# Design review: a minibinder against a clostridial GNAT family N-acetyltransferase

Target sequence: MKFKICKFDELTVMEMYEIARSRFEVFAMEQKIIQEPELDGVDKDCYQVFYMDNGRVIAYCRIVPAGIAYDNISLGRVLVLNDYRRKGLAQIMIKEALKFIKEELKEDTVVLSGQVYAKGLYESVGFKAISDVYDEVHIPHVKMKIEL

Starting binder, 93 residues: GDIFDSLSEEDKKIVKYALKYMLEIAEVLFEHNKKKGGDKLSALEAYKRLPEPAKELFIEVMNKLDILDKDEAEEIFDYFEEEALEKLEKKFQ

Modelled complex:
């Protein structure tokens, strides 16, 4: 199992393909999120955070720079492939992303729009809800924030 | 074709979305390779450099979702690929 954080332009062709494959499988196929493009043009500006196992991206998220999605740095596209879930992998990955944001990017505040199903995961790493529940792509979401 | 037209409206949306997604990956890979000073490739040729051909991924996805069998998915992909190549060639002219 290999872990990596890098800029979009630092991805190999293989890594880029496998990230796209896993995002498609989780968000488009499993969750049926097809109302908006999954590849939204933002990825080129993001840090890519992912685990590889057996040639697959088994866990992924992107670090979105401040001023693109929100005023603060945010996390998006958080996924773990179905067979790798409920093993603490998402929690570990998010902690590593937050460490990178604090230590390398020198930012102290991180936000996200999280699916309500995953609220407990984000709370376990220190995020707190800062909104009521709202609908995004027909799935309940809540805006969350952490101070590092 | 007749296979596509026979699908439910929901399944048509999923098929179209998956096909569009595979082409967008090819465009991204083409631009990425170009920026690194690699050979200029058509979007189709850049797409074919994926470790697992996009056609095979499309077929696998459609079969797992029980929307199309392997032969149906291959036929739809081939029609769409041909049409998409024409559009991409115009875009890169």
């Amino acid at each position: 199992m290999k872990f990596k954080i890098c800029k979009f332009d630092e991805l190999t062709v293989m890594e880029m393909y496998e990230i796209a494959r896993s995002r498609f499988e989780v968000f488009a196929m499993e969750q049926k999120i097809i109302q908006e493009p999954e590849l939204d043009g933002v990825d080129k500006d993001c840090y890519q955070v992912f685990y590889m196992d057996n040639g697959r991206v088994i866990a992924y998220c992107r670090i979105v720079p401040a001023g693109i999605a929100y005023d603060n740095i945010s996390l998006g596209r958080v996924l773990v492939l179905n067979d790798y879930r409920r093993k603490g992998l998402a929690q570990i990955m998010i902690k590593e992303a937050l460490k990178f944001i604090k230590e390398e990017l020198k930012e102290d505040t991180v936000v996200l729009s999280g699916q309500v199903y995953a609220k407990g995961l984000y709370e376990s790493v220190g995020f707190k809800a800062i909104s009521d529940v709202y609908d995004e792509v027909h799935i309940p979401h809540v805006k969350m924030k952490i101070e590092l | 074709g007749d296979i596509f037209d026979s699908l439910s409206e929901e399944d048509k949306k999923i098929v179209k979305y998956a096909l569009k997604y595979m082409l967008e990956i090819a465009e991204v890979l083409f631009e990425h390779n170009k920026k690194k000073g690699g050979d200029k490739l058509s979007a189709l040729e850049a797409y074919k450099r994926l470790p697992e051909p996009a056609k095979e991924l499309f077929i696998e996805v459609m079969n797992k979702l029980d929307i199309l069998d392997k032969d149906e998915a291959e036929e739809i992909f081939d029609y769409f690929e041909e049409e998409a190549l024409e559009k991409l060639e115009k875009k890169f002219q």

The site on this N-acetyltransferase is mostly helical. Its helices present nonpolar and aromatic side chains, including V13, M14, M16, Y17, A20, F24, A28 and M29, alongside the charged R21 and E25. Target loops add L11, T12 and much of the stretch from I33 to L39. The starting binder meets this surface mainly through its helices 2 and 4. Both proteins have a Y17, so each is identified by its chain.

Nothing here is measured in an assay: all structures and effects on binding are model predictions.

## Round 1: A18->G, I25->L, L29->V

With A18->G, I25->L and L29->V in binder helix 2, the variant ranks worse than the start, which remains the best design so far. The original residues form a nonpolar stripe, with A18 against target F24, I25 against target A20, and L29 against target V13 and M16.

The variant cannot be placed reliably on the target, so its contacts are unknown. Glycine and valine both remove carbon from the stripe and favor a helix less than the residues they replace. That may explain the decline, but no single mutation is isolated.

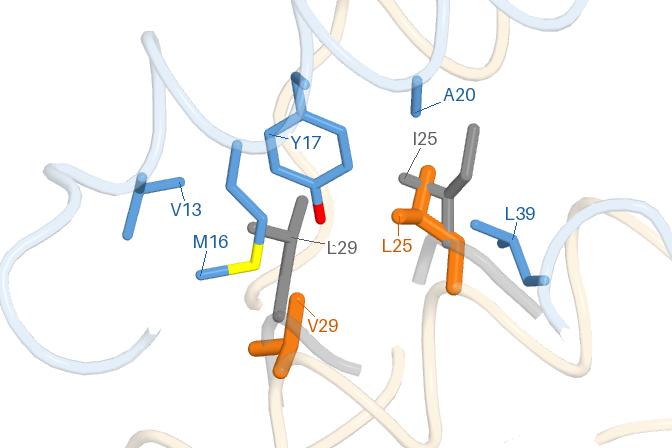
Binder I25->L and L29->V near target V13, M16, Y17 and A20, with old side chains in gray, new ones in orange and target residues in blue. Here and below, any dashes link polar atoms that lie close in one sampled model; the discussion ignores those that don't recur across predictions.

## Round 2: I14->F, Y21->T, M22->F

Computed binding goes up with I14->F, Y21->T and M22->F, and all three helix 2 mutations are carried forward. Binder I14 only grazes target I34, whereas F14 lies against target F24, A28, M29 and I34. Binder Y21 contacts target A20, F24, E38 and L39, with hydrogen bonds to E38 and the A20 backbone; the smaller T21 keeps only F24. Binder F22 meets target F24, as the methionine does.

Nearby, binder I25 gains target L39, L29 gains target Y17 and H32 gains target V13, while binder L50 loses target Y17. A plausible reading is that fuller nonpolar coverage around target F24 outweighs the lost hydrogen bonds, though the credit belongs to the set.

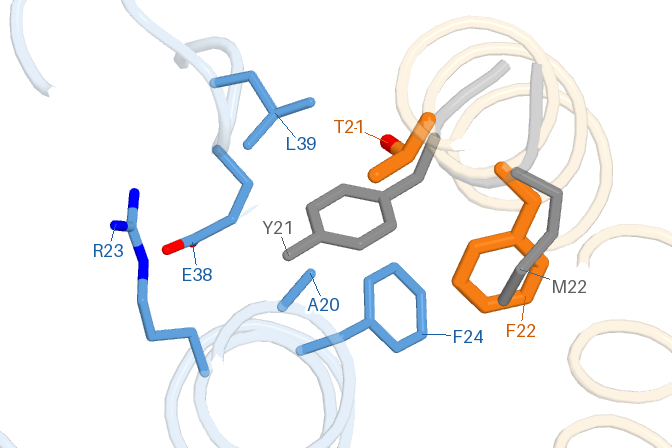
Binder Y21->T and M22->F beside target A20, F24, E38 and L39.

## Round 3: Y17->L, N33->Y, L65->Y

The binder carrying Y17->L, N33->Y and L65->Y ranks far worse than the best design so far and is dropped. Binder Y17 rests against target F24, A28 and I34 and hydrogen-bonds to the target backbone at E36 and E38. Binder N33 brushes target V13, and L65, in helix 4, contacts target M29.

No dependable pose emerges for the variant. A leucine side chain cannot make the tyrosine's hydrogen bonds, which is a likely cost, although the two new tyrosines may also crowd the interface.

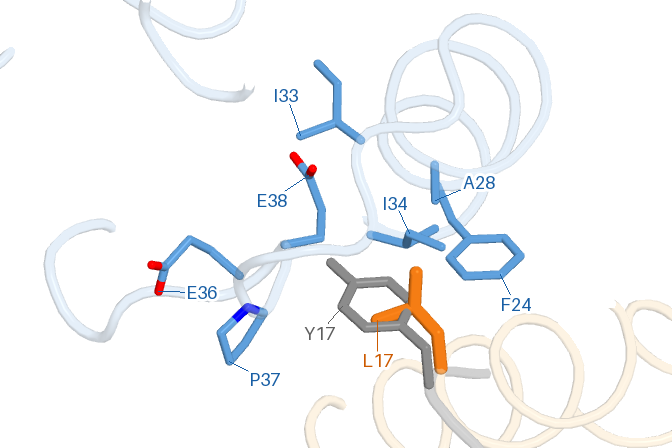
Binder Y17->L with target F24, A28, I34, E36 and E38.

## Round 4: K13->R, L29->V

Together, K13->R and L29->V underperform in silico, and neither is kept. Binder position 13 only skims target I34 with either side chain. Binder L29 reaches target M16 and Y17, while the shorter V29 meets target V13 instead.

Binder F14 also loses target A28, H32 loses target V13, and E60 loses its salt bridge to target R21. The contacts point toward valine's shorter reach as the cause, without excluding an effect of the arginine.

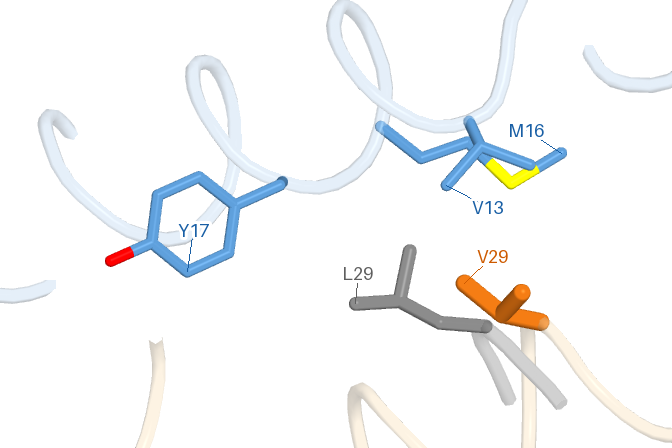
Binder L29->V facing target V13, M16 and Y17.

## Round 5: H32->T, N33->L

Computed binding is essentially unchanged by H32->T and N33->L, so the best design so far stands. Binder H32 contacts target D9, V13 and M16 and hydrogen-bonds to the backbone of target L11; T32 merely grazes target F8. Binder L33, however, sits against target V13, which the asparagine hardly reaches.

Binder K36 takes over the bond to target L11 and V28 gains target F8, while F14 loses target M29. The gains appear to offset the losses, suggesting that this end of helix 2 can engage the target in more than one way.

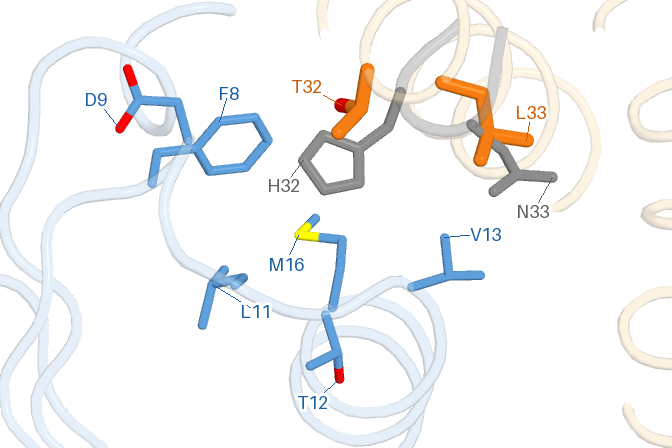
Binder H32->T and N33->L near target F8, D9, L11, V13 and M16.

## Round 6: F14->L, L29->V, E60->D

Combining F14->L, L29->V and E60->D sends computed binding sharply down, and the set is discarded. In the best design so far, binder F14 covers target F24, A28, M29 and I34, L29 meets target M16 and Y17, and E60 pairs with target R21.

The variant's placement is too uncertain to read contacts from. Each replacement keeps the broad chemical character but is smaller, so the binder may fall short at several places at once.

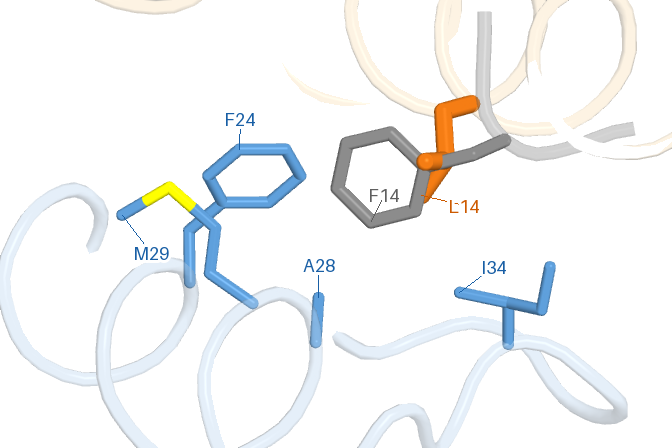
Binder F14->L among target F24, A28, M29 and I34.

## Round 7: E24->V, L57->F

The pair E24->V and L57->F ranks worse and is not retained. Binder V24 makes fuller contact with target L39 than the glutamate does. In helix 4, L57 lies against target Y17 and R21, whereas F57 leaves that tyrosine and meets target R21, F24, E25 and M29.

Binder V28 gains target F8, but L29 loses target Y17 and H32 loses target V13. New contacts need not mean a better design: the ring may shift the binder away from target Y17, and removing the glutamate's charge may also matter.

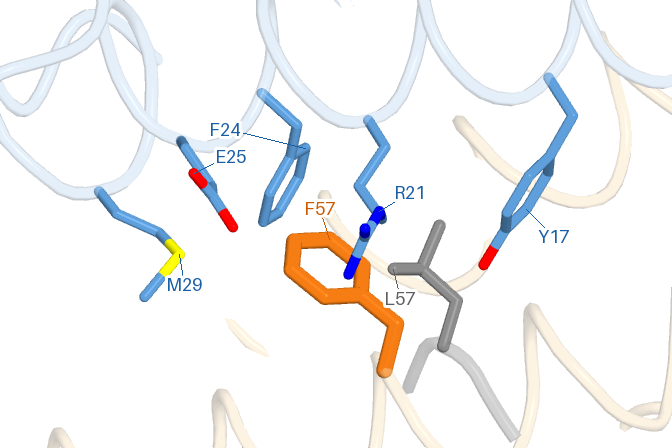
Binder L57->F with target Y17, R21, F24, E25 and M29.

## Round 8: I25->L, K87->E

With I25->L and K87->E, the variant outperforms the best design so far in silico and replaces it. Binder L25 keeps the isoleucine's contact with target A20 but gives up target L39, and V28 gains target F8. Position 87, in binder helix 5, has no persistent contact before or after.

These contacts do not readily explain the gain. Leucine's stronger helix preference or the altered surface charge could contribute.

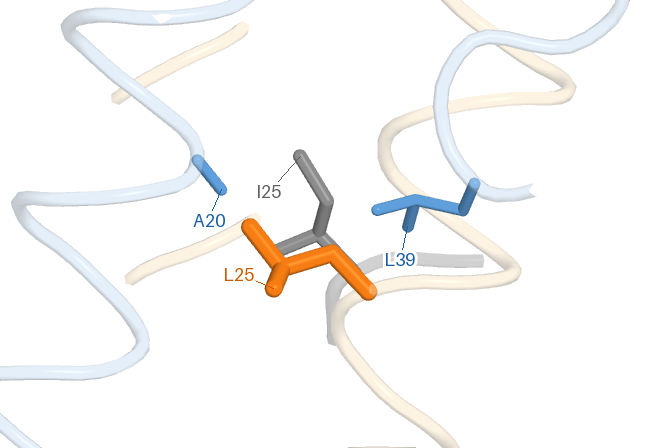
Binder I25->L beside target A20 and L39.

## Round 9: F14->M, A18->L

After F14->M and A18->L, the design ranks far worse, and both are left behind. Binder F14 and A18 lie a helical turn apart and both touch target F24, with F14 extending to target A28, M29 and I34.

The model finds no convincing arrangement for the variant. Flexible methionine may cover this patch less well than a rigid ring, and leucine may be too large for the space alanine occupies.

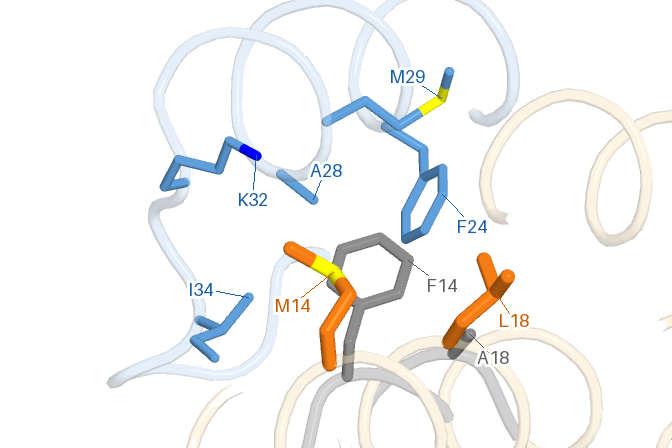
Binder F14->M and A18->L near target F24, A28, M29 and I34.

## Round 10: A18->F, V61->D

Computed binding goes down steeply with A18->F and V61->D, so the best design so far is unchanged. Binder position 18 still contacts target F24. Binder V61 touches target F24 and M29, but D61 retains only M29. Binder L25 gains target Y17 as L57 loses it, and the salt bridge from E60 to target R21 disappears.

Aspartate probably pays for shedding water beside a nonpolar patch. The bulky ring at binder position 18 could also displace helix 4.

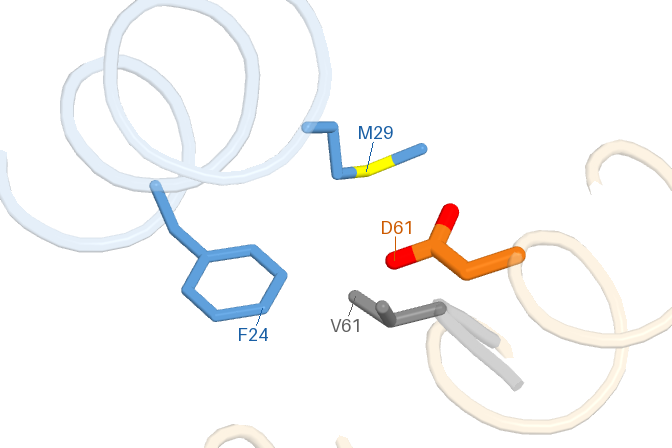
Binder V61->D facing target F24 and M29.

## Round 11: Y17->K, E60->W

The binder with Y17->K and E60->W underperforms in silico by a wide margin and is set aside. It lacks both the tyrosine that joins target F24 and I34 to the backbone at E36 and E38, and the glutamate that pairs with target R21.

There is no trustworthy pose to inspect. Lysine cannot reproduce a flat ring tipped with a hydroxyl, and tryptophan cannot form a salt bridge, so either loss could be responsible.

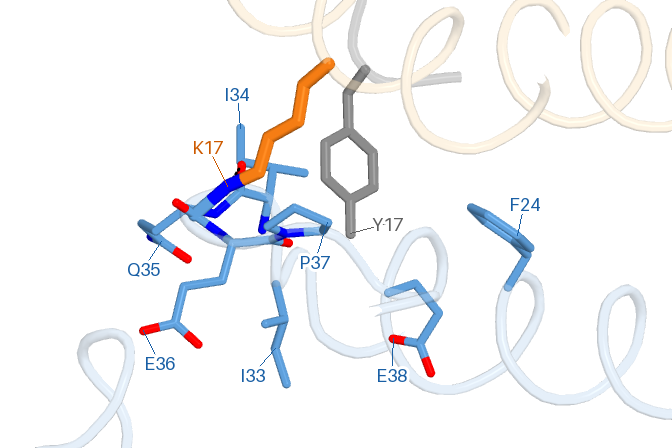
Binder Y17->K with target F24, I34, E36 and E38.

## Round 12: L25->T, E60->D

Introducing L25->T and E60->D makes the design rank far worse, and neither goes forward. Binder L25 sits against target A20, whereas T25 only brushes target A20 and L39. Binder D60 has no lasting contact in place of the salt bridge to target R21. Along helix 4, L57 loses target Y17 and L65 loses target M29.

Aspartate keeps the charge but is one carbon shorter, suggesting that reach matters here. A small polar threonine in the nonpolar stripe may add to the cost.

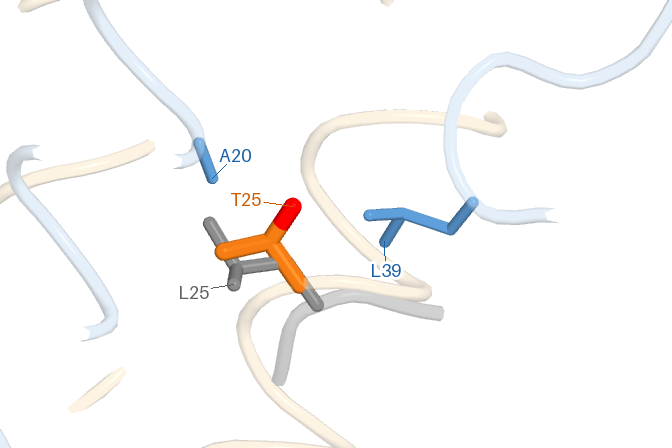
Binder L25->T beside target A20 and L39.

## Round 13: A43->S, F92->N

The variant with A43->S and F92->N ranks better and becomes the best design so far. Neither position, in binder helices 3 and 5 respectively, holds a steady contact with the target before or after. Elsewhere, binder N33 gains target V13 and V28 loses target F8.

The contacts leave this improvement unexplained. Both mutations add polarity and might act indirectly through the binder's fold.

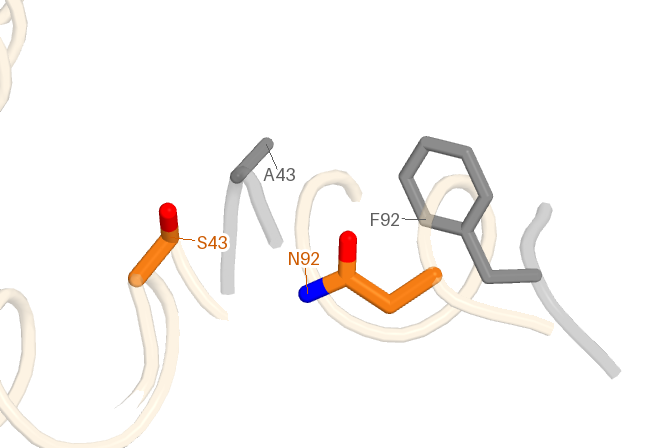
Binder A43->S and F92->N, with the old binder laid onto the new pose and no target residue close enough to draw.

## Round 14: Y17->N, T21->S

Binder mutations Y17->N and T21->S bring computed binding far down and are rejected. Both original residues touch target F24, and the tyrosine also contacts target I34 and bonds to the backbone of target E36 and E38.

The variant's position on the target is unresolved. Asparagine can form hydrogen bonds but is probably too short to span the same gap, while serine removes a methyl group near target F24.

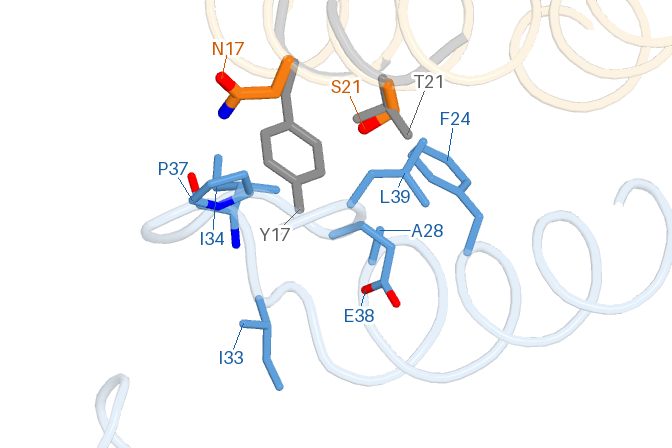
Binder Y17->N and T21->S, with the variant laid onto the earlier design's pose, near target F24, I34, E38 and L39.

## Round 15: R49->L, P53->G

Computed binding goes up with R49->L and P53->G, and both are adopted. In binder helix 3, R49 has no stable contact and L49 only skims target V13. In helix 4, P53 touches target Y17, a contact that G53 gives up.

The clearer gains lie elsewhere: binder L25 reaches target Y17, L41 meets target V13, and E45 meets target M14. Replacing a rigid proline may let helix 3 and its neighboring loop settle closer to the target, though the leucine's share cannot be separated.

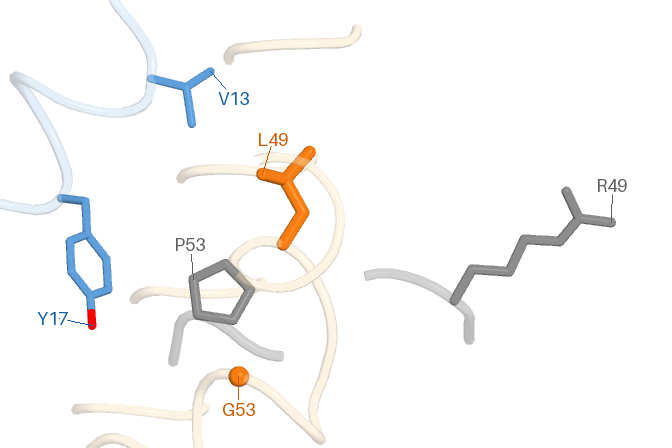
Binder P53->G and R49->L near target V13 and Y17.

## Round 16: F14->Y, V28->P, K48->R

The combination of F14->Y, V28->P and K48->R ranks far worse and is not kept. Beforehand, binder F14 covers target F24, A28, M29 and I34, V28 lightly touches target F8, M16 and L39, and K48 lies along target M14 and Y17.

The model cannot place the variant with confidence. Proline within helix 2 is a strong suspect because it interrupts backbone hydrogen bonding. An added hydroxyl in the nonpolar patch, or the bulkier arginine, could also hurt.

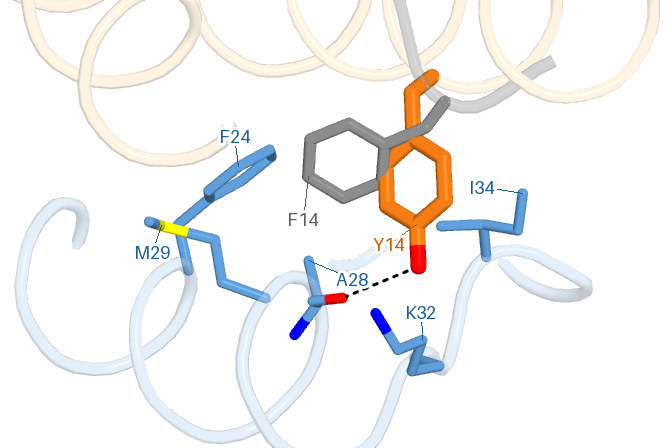
Binder F14->Y among target F24, A28, M29 and I34.

## Round 17: K16->I, L57->F

With K16->I and L57->F, the design underperforms heavily in silico, and the best design so far stays. Binder position 16 makes no sustained contact in either form. Binder F57 keeps target R21 but trades target Y17 for F24. Binder L25 gains target L39, while L41 loses target V13 and E60 loses its salt bridge to target R21.

As in round 7, the ring comes with lost contact to target Y17, suggesting that leucine fits better. The larger drop here may reflect the accompanying mutation or the changed background.

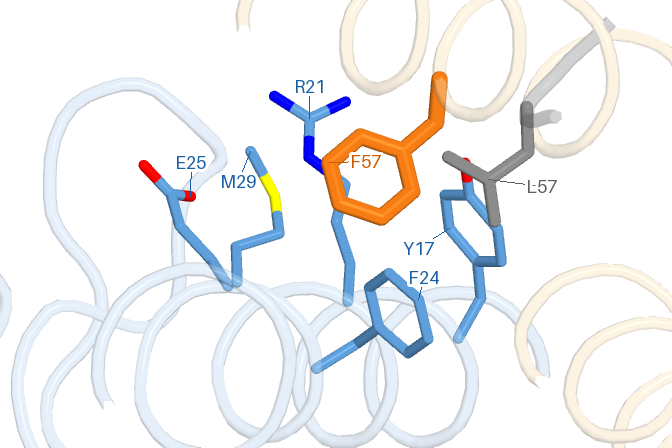
Binder L57->F beside target Y17, R21, F24, E25 and M29.

## The overall best design

The round 15 design is the overall best. It ranks far better than the start, and its interface is predicted with confidence. It carries I14->F, Y21->T, M22->F, I25->L, A43->S, R49->L, P53->G, K87->E and F92->N.

Final sequence: GDIFDSLSEEDKKFVKYALKTFLELAEVLFEHNKKKGGDKLSSLEAYKLLPEGAKELFIEVMNKLDILDKDEAEEIFDYFEEEALEELEKKNQ

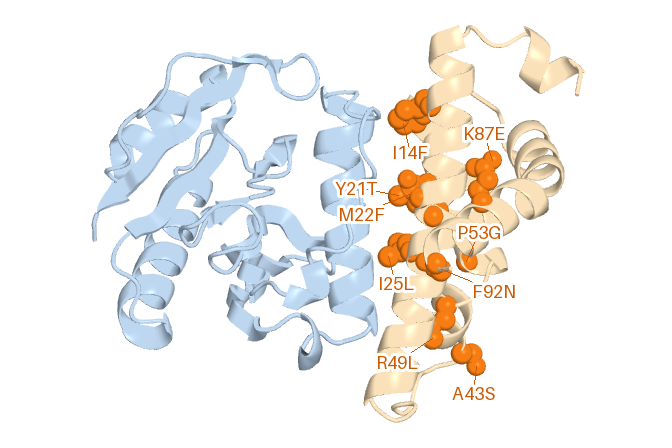
The whole final complex, with the target in pale blue, the binder in pale orange and side chains that differ from the start as orange spheres.

## What this target wants from a binder

Every round combines mutations, so preferences at single positions are inferences. The predictions favor a largely nonpolar enclosure of target F24, built from binder F14, Y17, A18, T21, F22 and V61. Phenylalanine suits binder position 14, a small alanine suits 18, and an uncharged, nonpolar side chain suits 61. Binder Y17 also ties down the target backbone at E36 and E38, and every variant replacing it ranks far worse.

Along the target's V13, M16, Y17 and A20 surface, the predictions favor leucines at binder positions 25, 29 and 57. Binder E45 and K48 extend the interface to target M14. Long, oppositely charged side chains meet the target's charges, with binder E60 pairing with target R21 and binder K64 with target E25. Binder positions 32 and 33 appear more tolerant, at least when changed together.

The predictions argue against shortening binder L25, L29 or E60, enlarging A18 or L57, placing an acidic residue at 61, and putting glycine or proline within helix 2.